The target is a nucleotidyltransferase family protein from Acidithiobacillus, or possibly one domain of it. The site is a surface of helices, strands and loops, where exposed greasy side chains lie among charged ones. The binder is a helical minibinder of 85 residues that meets this surface mainly with its first and third helices.

Target sequence: MQDQATVVRPSKILQKHREEVLRIIAAHHATNPRVFGSVARGEDTEDSDIDILVDRQPGLTLLEQANMTEALQDLLKVHVDIITSGAPSQRFLSKALQDASPI

Starting binder sequence: SISLEEIEERLQRLDEEFLEAIEDGSEEELEEAPKEVKYKLDQLRRLIEEASDEDDDEENKKTKRKLLKLIDSLYRFVEKFSKAN

Every complex here is a model, and every outcome is computed rather than measured. Each step makes one or more substitutions in the best design so far and is compared with it.

## Step 1: Positions 22, 23 and 77

Do p.Ile22Lys, p.Glu23Asp and p.Phe77Tyr together strengthen, weaken or preserve predicted binding? They weaken it, and are dropped.

In the starting binder, Ile22 rests against the target's Phe92, Glu23 hydrogen-bonds to the target's Ser89, and Phe77 nestles against the target's Ile83, Ala96 and Leu97. The variant has no reliable placement on the target. Polar groups at greasy contacts could be responsible, as could the shorter acid.

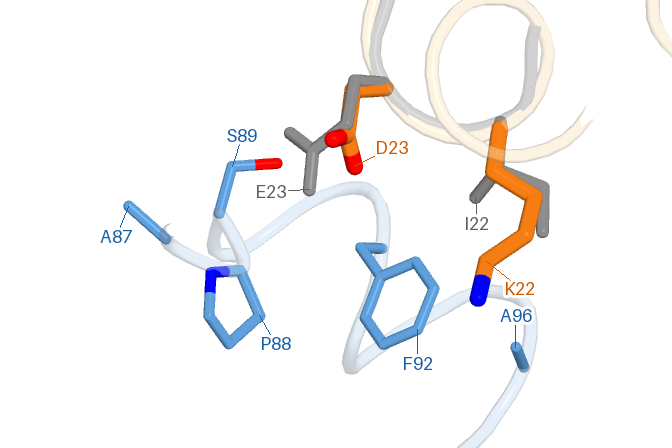
Substitutions p.Glu23Asp and p.Ile22Lys, laid onto the earlier pose near target Ser89 and Phe92, with old side chains gray, new ones orange and target residues blue. Dashes in these pictures mark polar contacts in a single prediction; the text counts only contacts that most of the models share.

## Step 2: Position 80

How does p.Lys80Glu affect the computed favourability of binding? It goes down, so lysine stays.

Lys80, on the binder's third helix, forms a salt bridge with the target's Asp51. With glutamate there, the model cannot settle on a complex. The likely reason is that an attraction has become a repulsion between acids.

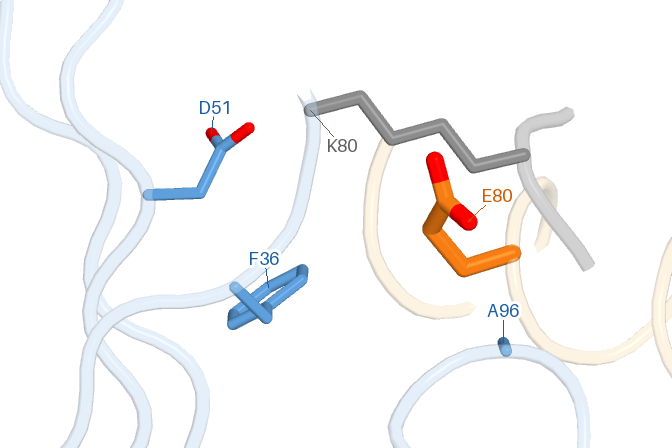
Substitution p.Lys80Glu with target Phe36, Asp51 and Ala96.

## Step 3: Positions 24 and 25

Does pairing p.Asp24Asn with p.Gly25Ala help, hurt or prove neutral? The prediction is neutral, and neither is kept.

Binder residue 24 only grazes the target's Arg91 in either form. Residue 25, in the following loop, hydrogen-bonds to that arginine through its backbone, which alanine does too. Elsewhere, binder Lys69 gains a salt bridge with target Glu70 while binder Glu27 loses one with target Lys95, perhaps an even trade.

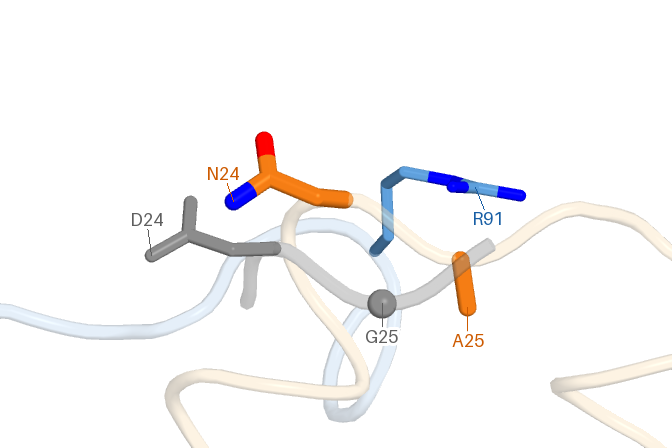
Substitutions p.Gly25Ala and p.Asp24Asn beside target Arg91.

## Step 4: Positions 66 and 70

Is modelled binding tighter or looser after p.Lys66Ser and p.Leu70Ser? Looser, so both are discarded.

These binder residues sit a turn apart on the third helix, facing a target helix. Lys66 lies along the target's Leu63 and Ala66 and hydrogen-bonds to its Asn67, while Leu70 covers the target's Leu62, Gln65 and Ala66. No dependable pose emerges with the serines, which are probably too small to fill this space and are also poorer helix formers.

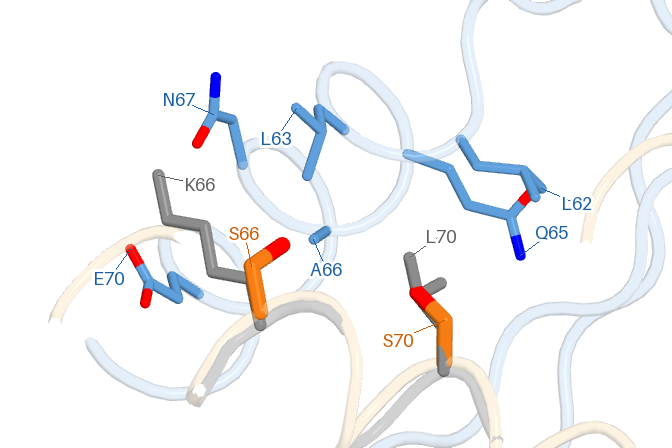
Substitutions p.Lys66Ser and p.Leu70Ser, laid onto the earlier pose near target Leu62, Leu63, Ala66 and Asn67.

## Step 5: Positions 22, 67 and 76

If the binder acquires p.Ile22Lys, p.Leu67Ile and p.Arg76Glu, which way does predicted binding move? Downward, most likely, and the set is left behind.

The binder's Arg76 had a salt bridge with the target's Asp81, so glutamate would put like charges together. Lysine again replaces the isoleucine beside the target's Phe92, while binder Leu67 had only brushed target Leu63. The new pose is too uncertain to read, and the blame cannot be divided.

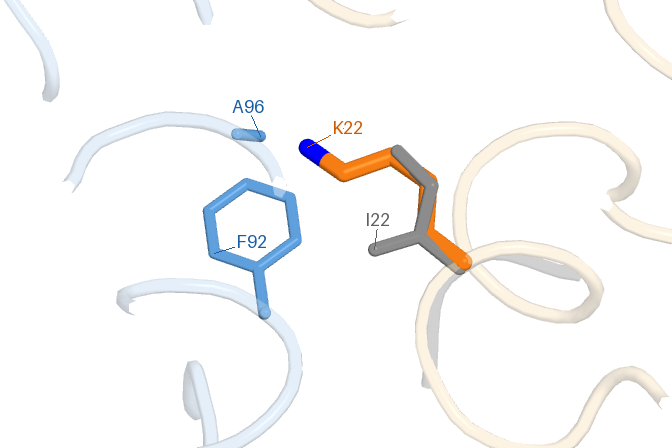
Substitution p.Ile22Lys, laid onto the earlier pose near target Phe92 and Ala96.

## Step 6: Position 8

Is the p.Glu8Gln variant's predicted binding stronger or weaker? Neither; it is about equal, and glutamate stays.

This residue, early in the binder's first helix, leans against the target's Leu63 in both forms, although binder Thr63 loses touch with that leucine. Glutamine has the same reach as glutamate, so the charge seems to matter little here.

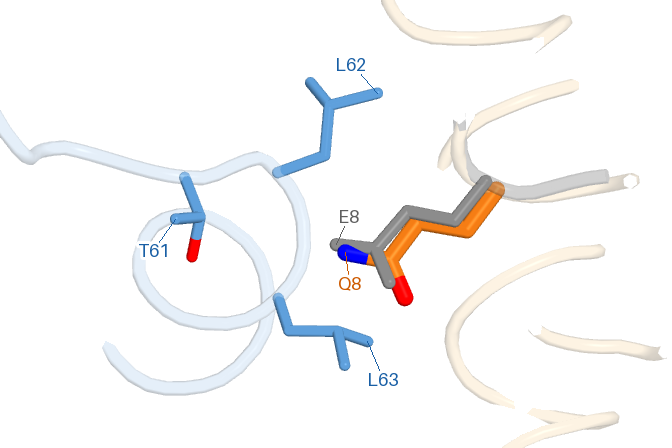
Substitution p.Glu8Gln with target Thr61, Leu62 and Leu63.

## Step 7: Positions 23, 30 and 76

What is the best estimate for binding with p.Glu23Leu, p.Leu30Val and p.Arg76His? It weakens, by this estimate, and none is adopted.

Leucine cannot reproduce the side-chain hydrogen bonding of binder Glu23 to target Ser89. Valine has less reach than binder Leu30, which touched target Lys95 from the second helix. Histidine, short and mostly uncharged, is a poor partner for target Asp81. Any of these might explain why the model finds no convincing complex.

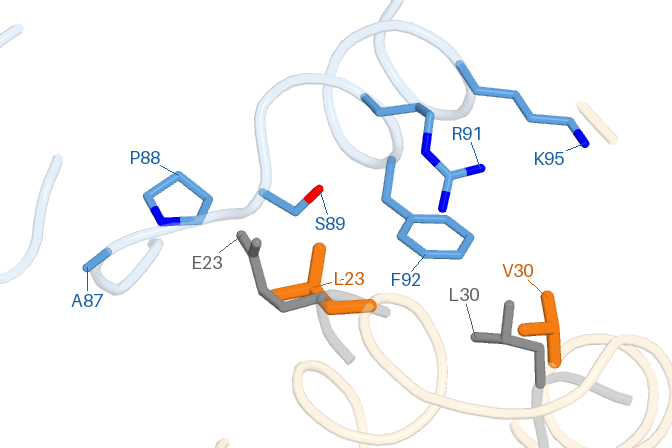
Substitutions p.Glu23Leu and p.Leu30Val near target Ser89, Arg91, Phe92 and Lys95.

## Step 8: Positions 22, 23 and 66

What happens to the computed favourability of binding with p.Ile22Phe, p.Glu23Phe and p.Lys66Thr? It falls, and the starting design stands.

The binding mode becomes uncertain. Adjacent rings may crowd the target loop carrying Ser89 and Phe92, where the binder previously made both polar and greasy contacts. Threonine is also probably too short to reach the target's Asn67 as lysine did.

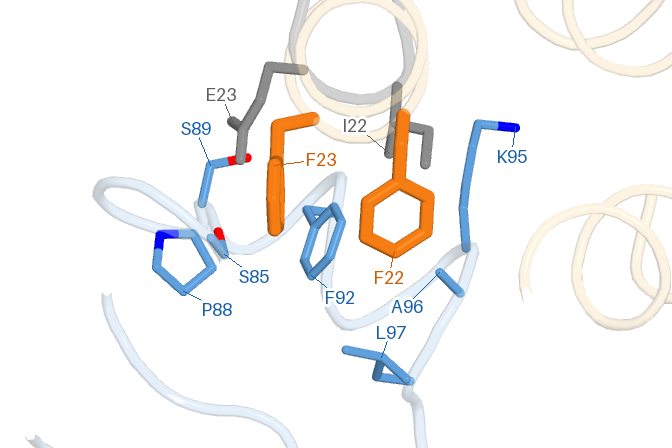
Substitutions p.Glu23Phe and p.Ile22Phe, laid onto the earlier pose near target Pro88, Ser89 and Phe92.

## Step 9: Positions 23, 24 and 66

How do p.Glu23Ile, p.Asp24Gln and p.Lys66Ser rate: helpful, harmful or neutral? They are predicted to hurt, and are set aside.

Again there is no trustworthy pose. Binder residue 24 was hardly in contact, so suspicion falls on the side chains that hydrogen-bonded to the target's Ser89 and Asn67. Neither change has been tried alone.

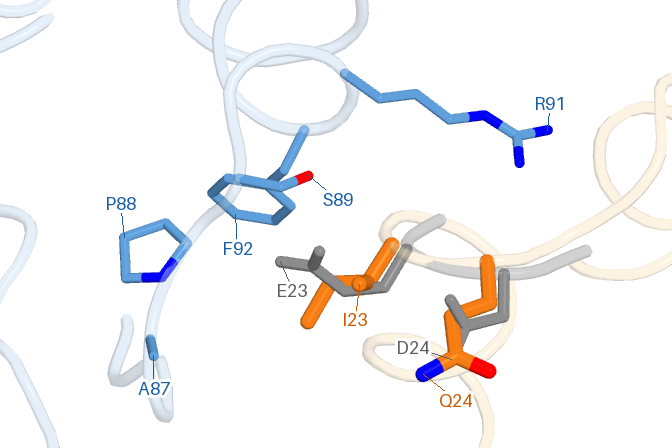
Substitutions p.Glu23Ile and p.Asp24Gln, laid onto the earlier pose near target Ser89, Arg91 and Phe92.

## Step 10: Position 22

Should we expect tighter or looser binding after p.Ile22Thr? Neither, really, so isoleucine remains.

Threonine, branched like isoleucine, still touches the target's Phe92, though the backbone hydrogen bond to the target's Arg91 disappears. Other contacts come and go: binder Lys80 gains a salt bridge to target Asp81, for example, and binder Glu27 loses its bridge to target Lys95. A smaller, more polar residue appears acceptable here.

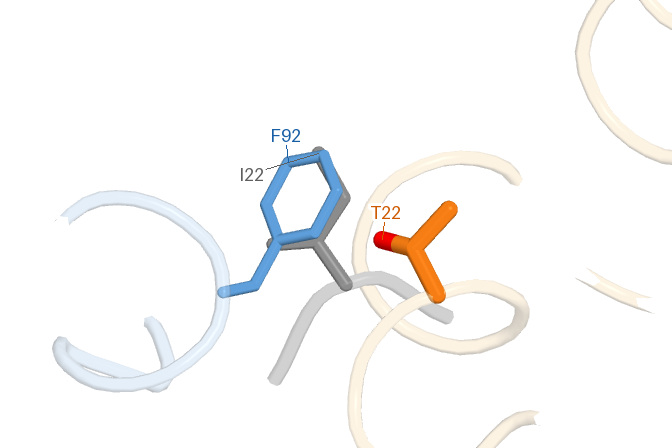
Substitution p.Ile22Thr beside target Phe92.

## Step 11: Position 8

Suppose the binder takes on p.Glu8Asp: where would modelled binding go? Downward, most likely, so it is not kept.

Glutamate lay against the target's Leu63, but with aspartate the binder has no well-defined placement. Since glutamine was tolerated, length looks more important than charge. Aspartate offers less carbon to a leucine and is less comfortable in a helix.

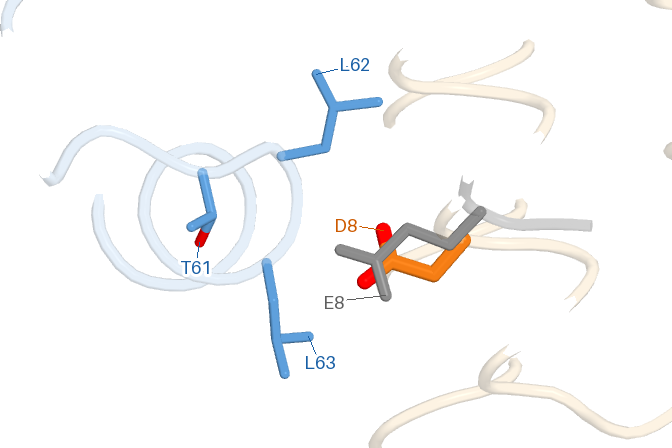
Substitution p.Glu8Asp with target Thr61, Leu62 and Leu63.

## Step 12: Position 24

Which word fits predicted binding with p.Asp24Asn alone, stronger or weaker? Neither; it is about the same, and the design is unchanged.

Both side chains merely skim the target's Arg91. As in step 3, this binder position seems too peripheral for its charge to count.

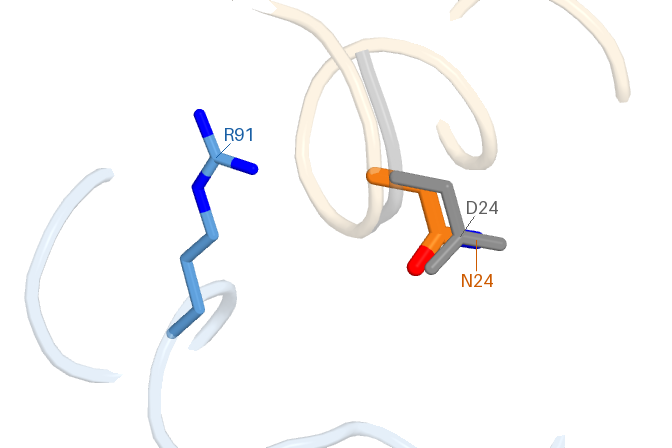
Substitution p.Asp24Asn beside target Arg91.

## Step 13: Position 16

Is p.Glu16Asp estimated to strengthen, weaken or preserve binding? It strengthens it, by this estimate, and the variant becomes the best design so far.

Glutamate, on the binder's first helix, made only glancing contact with the target's Arg56. Aspartate forms a salt bridge with it, joining the neighbouring binder Asp15. The charge is unchanged, so the gain probably comes from better placement of the carboxylate. The same swap that hurt beside a leucine helps beside an arginine.

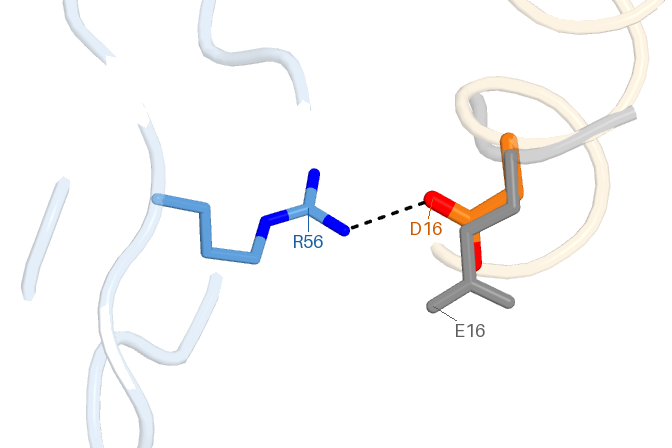
Substitution p.Glu16Asp beside target Arg56.

## Step 14: Positions 8, 15 and 74

How does the computed favourability of binding respond to p.Glu8Gln, p.Asp15Glu and p.Leu74Val? It goes up, and all three are carried forward.

The binder shifts on the target. Its longer Glu15 keeps the salt bridge to target Arg56, and now also touches target Ile83 and hydrogen-bonds to both the backbone and side chain of target Thr84. Binder Gln8 moves from target Leu63 to Thr61 and Leu62, bonding to the latter's backbone. Binder Val74 just reaches target Ile83, where leucine had no steady contact.

Elsewhere, binder Asp16 gains a hydrogen bond to the backbone of target Gly86, while binder Ile22 leaves target Phe92. Glu15 is a plausible driver, but no variant isolates it.

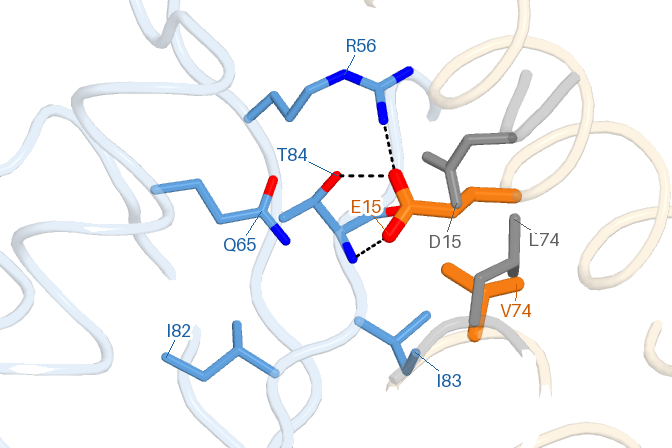
Substitutions p.Asp15Glu and p.Leu74Val with target Arg56, Ile83 and Thr84.

## Step 15: Positions 23 and 70

Are p.Glu23Arg and p.Leu70Phe a help, a hindrance or neutral? They hurt predicted binding, and both are dropped.

Binder residue 23 touches the target only lightly in the shifted pose, and arginine does no more, despite bringing positive charge near the target's Arg91. Phenylalanine at binder position 70 keeps contact with target Leu62 and Gln65 but loses Ala66. Binder Gln8 also loses its hydrogen bond to target Leu62, and binder Lys80 a salt bridge to target Asp49. The bulkier side chains may disturb the overall fit.

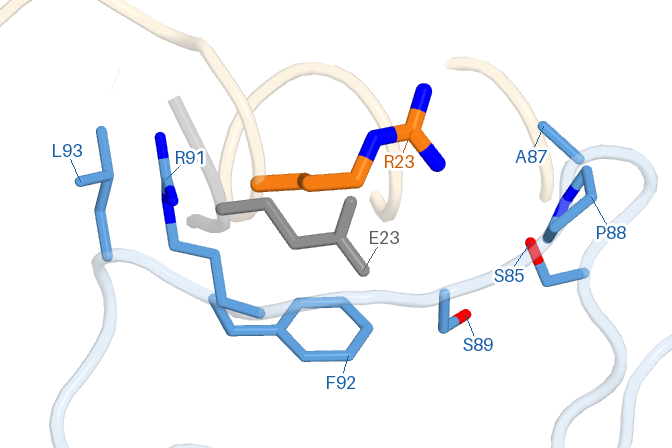
Substitution p.Glu23Arg near target Ala87, Arg91, Phe92 and Leu93.

## Step 16: Positions 8 and 80

Does the model give tighter or looser binding after p.Gln8Tyr and p.Lys80Arg? Much tighter, and this is now the best design so far.

Binder Tyr8 keeps contact with the target's Thr61 and Leu62 and extends to its Gln65, where it makes a hydrogen bond. The bond to the backbone of target Leu62 now comes from binder Glu5. Binder Arg80 retains the salt bridge to target Asp51, gives up the one to target Asp49, and lies against target Phe36.

Tyrosine combines a broad ring with a polar tip, and arginine's flat, charged end suits an aromatic neighbour. Both plausibly contribute, but their shares are unknown.

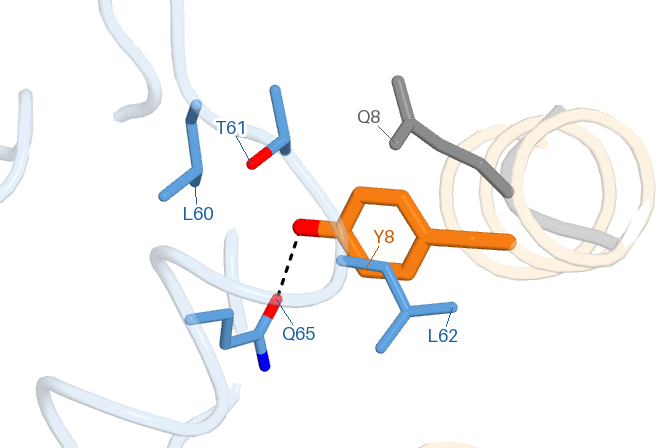
Substitution p.Gln8Tyr with target Leu60, Thr61, Leu62 and Gln65.

## Step 17: Positions 20 and 23

Were the binder to gain p.Glu20Arg and p.Glu23Asn, which way would predicted binding move? Probably nowhere; it stays flat, and neither is kept.

Binder Glu20 only grazed the target's Phe92, and arginine makes no lasting contact. Binder Glu23 now lay along the target from Phe92 to Lys95, hydrogen-bonding to Ser94 and Lys95, and asparagine gives up nearly all of this. Binder Gln12 gains a bond to the backbone of target Leu60, but the contacts do not really explain why the loss costs so little.

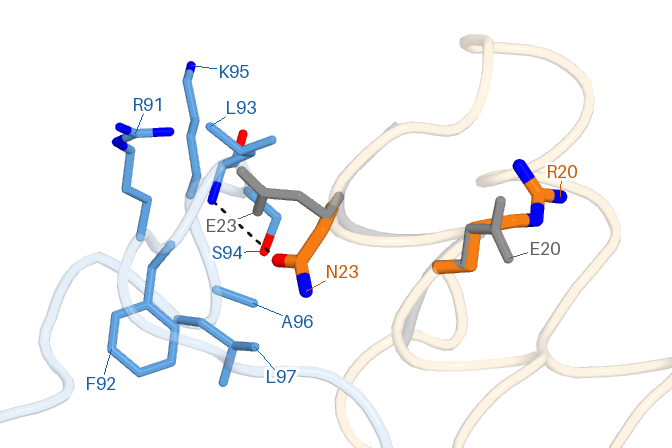
Substitutions p.Glu23Asn and p.Glu20Arg near target Phe92, Leu93, Ser94 and Lys95.

## What this target wants

The best design overall comes from step 16 and carries p.Glu8Tyr, p.Asp15Glu, p.Glu16Asp, p.Leu74Val and p.Lys80Arg. It is predicted to bind far better than the start, with a confidently modelled interface.

Final binder sequence: SISLEEIYERLQRLEDEFLEAIEDGSEEELEEAPKEVKYKLDQLRRLIEEASDEDDDEENKKTKRKLLKLIDSVYRFVERFSKAN

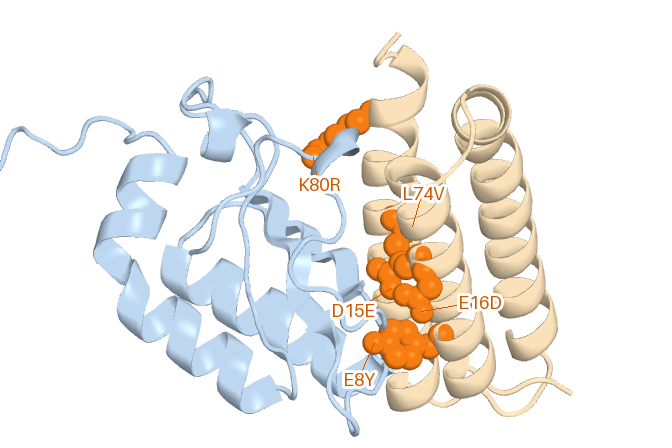
The whole final complex, with the target pale blue, the binder pale orange and side chains that differ from the start as orange spheres.

On the binder's first helix, the predictions favor acids facing the target's Arg56: a short aspartate at 16, the only gain traced to a single substitution, and a glutamate at 15 that also reaches the target's Thr84. Position 8 seems to need a side chain long enough to lie over the start of the target helix around Leu62, and the best design uses tyrosine.

On the third helix, they favor positive charge at 76 and 80, opposite the target's Asp81 and Asp51, with arginine at 80 also meeting the target's Phe36. Binder Leu19, Leu67, Leu70, Phe77 and Phe81 supply greasy contacts, and binder Lys66 now pairs with target Glu70, though none of these was tested alone. Binder positions 20, 22, 24 and 25 tolerate some change, and Glu23 may matter less than its contacts suggest.

The predictions argue most directly against glutamate at 80 and aspartate at 8. From combined substitutions, and so less certainly, they also discourage removing the positive charge at 76, shrinking 66 or 70, lysine at 22, and greasy or bulky residues at 23.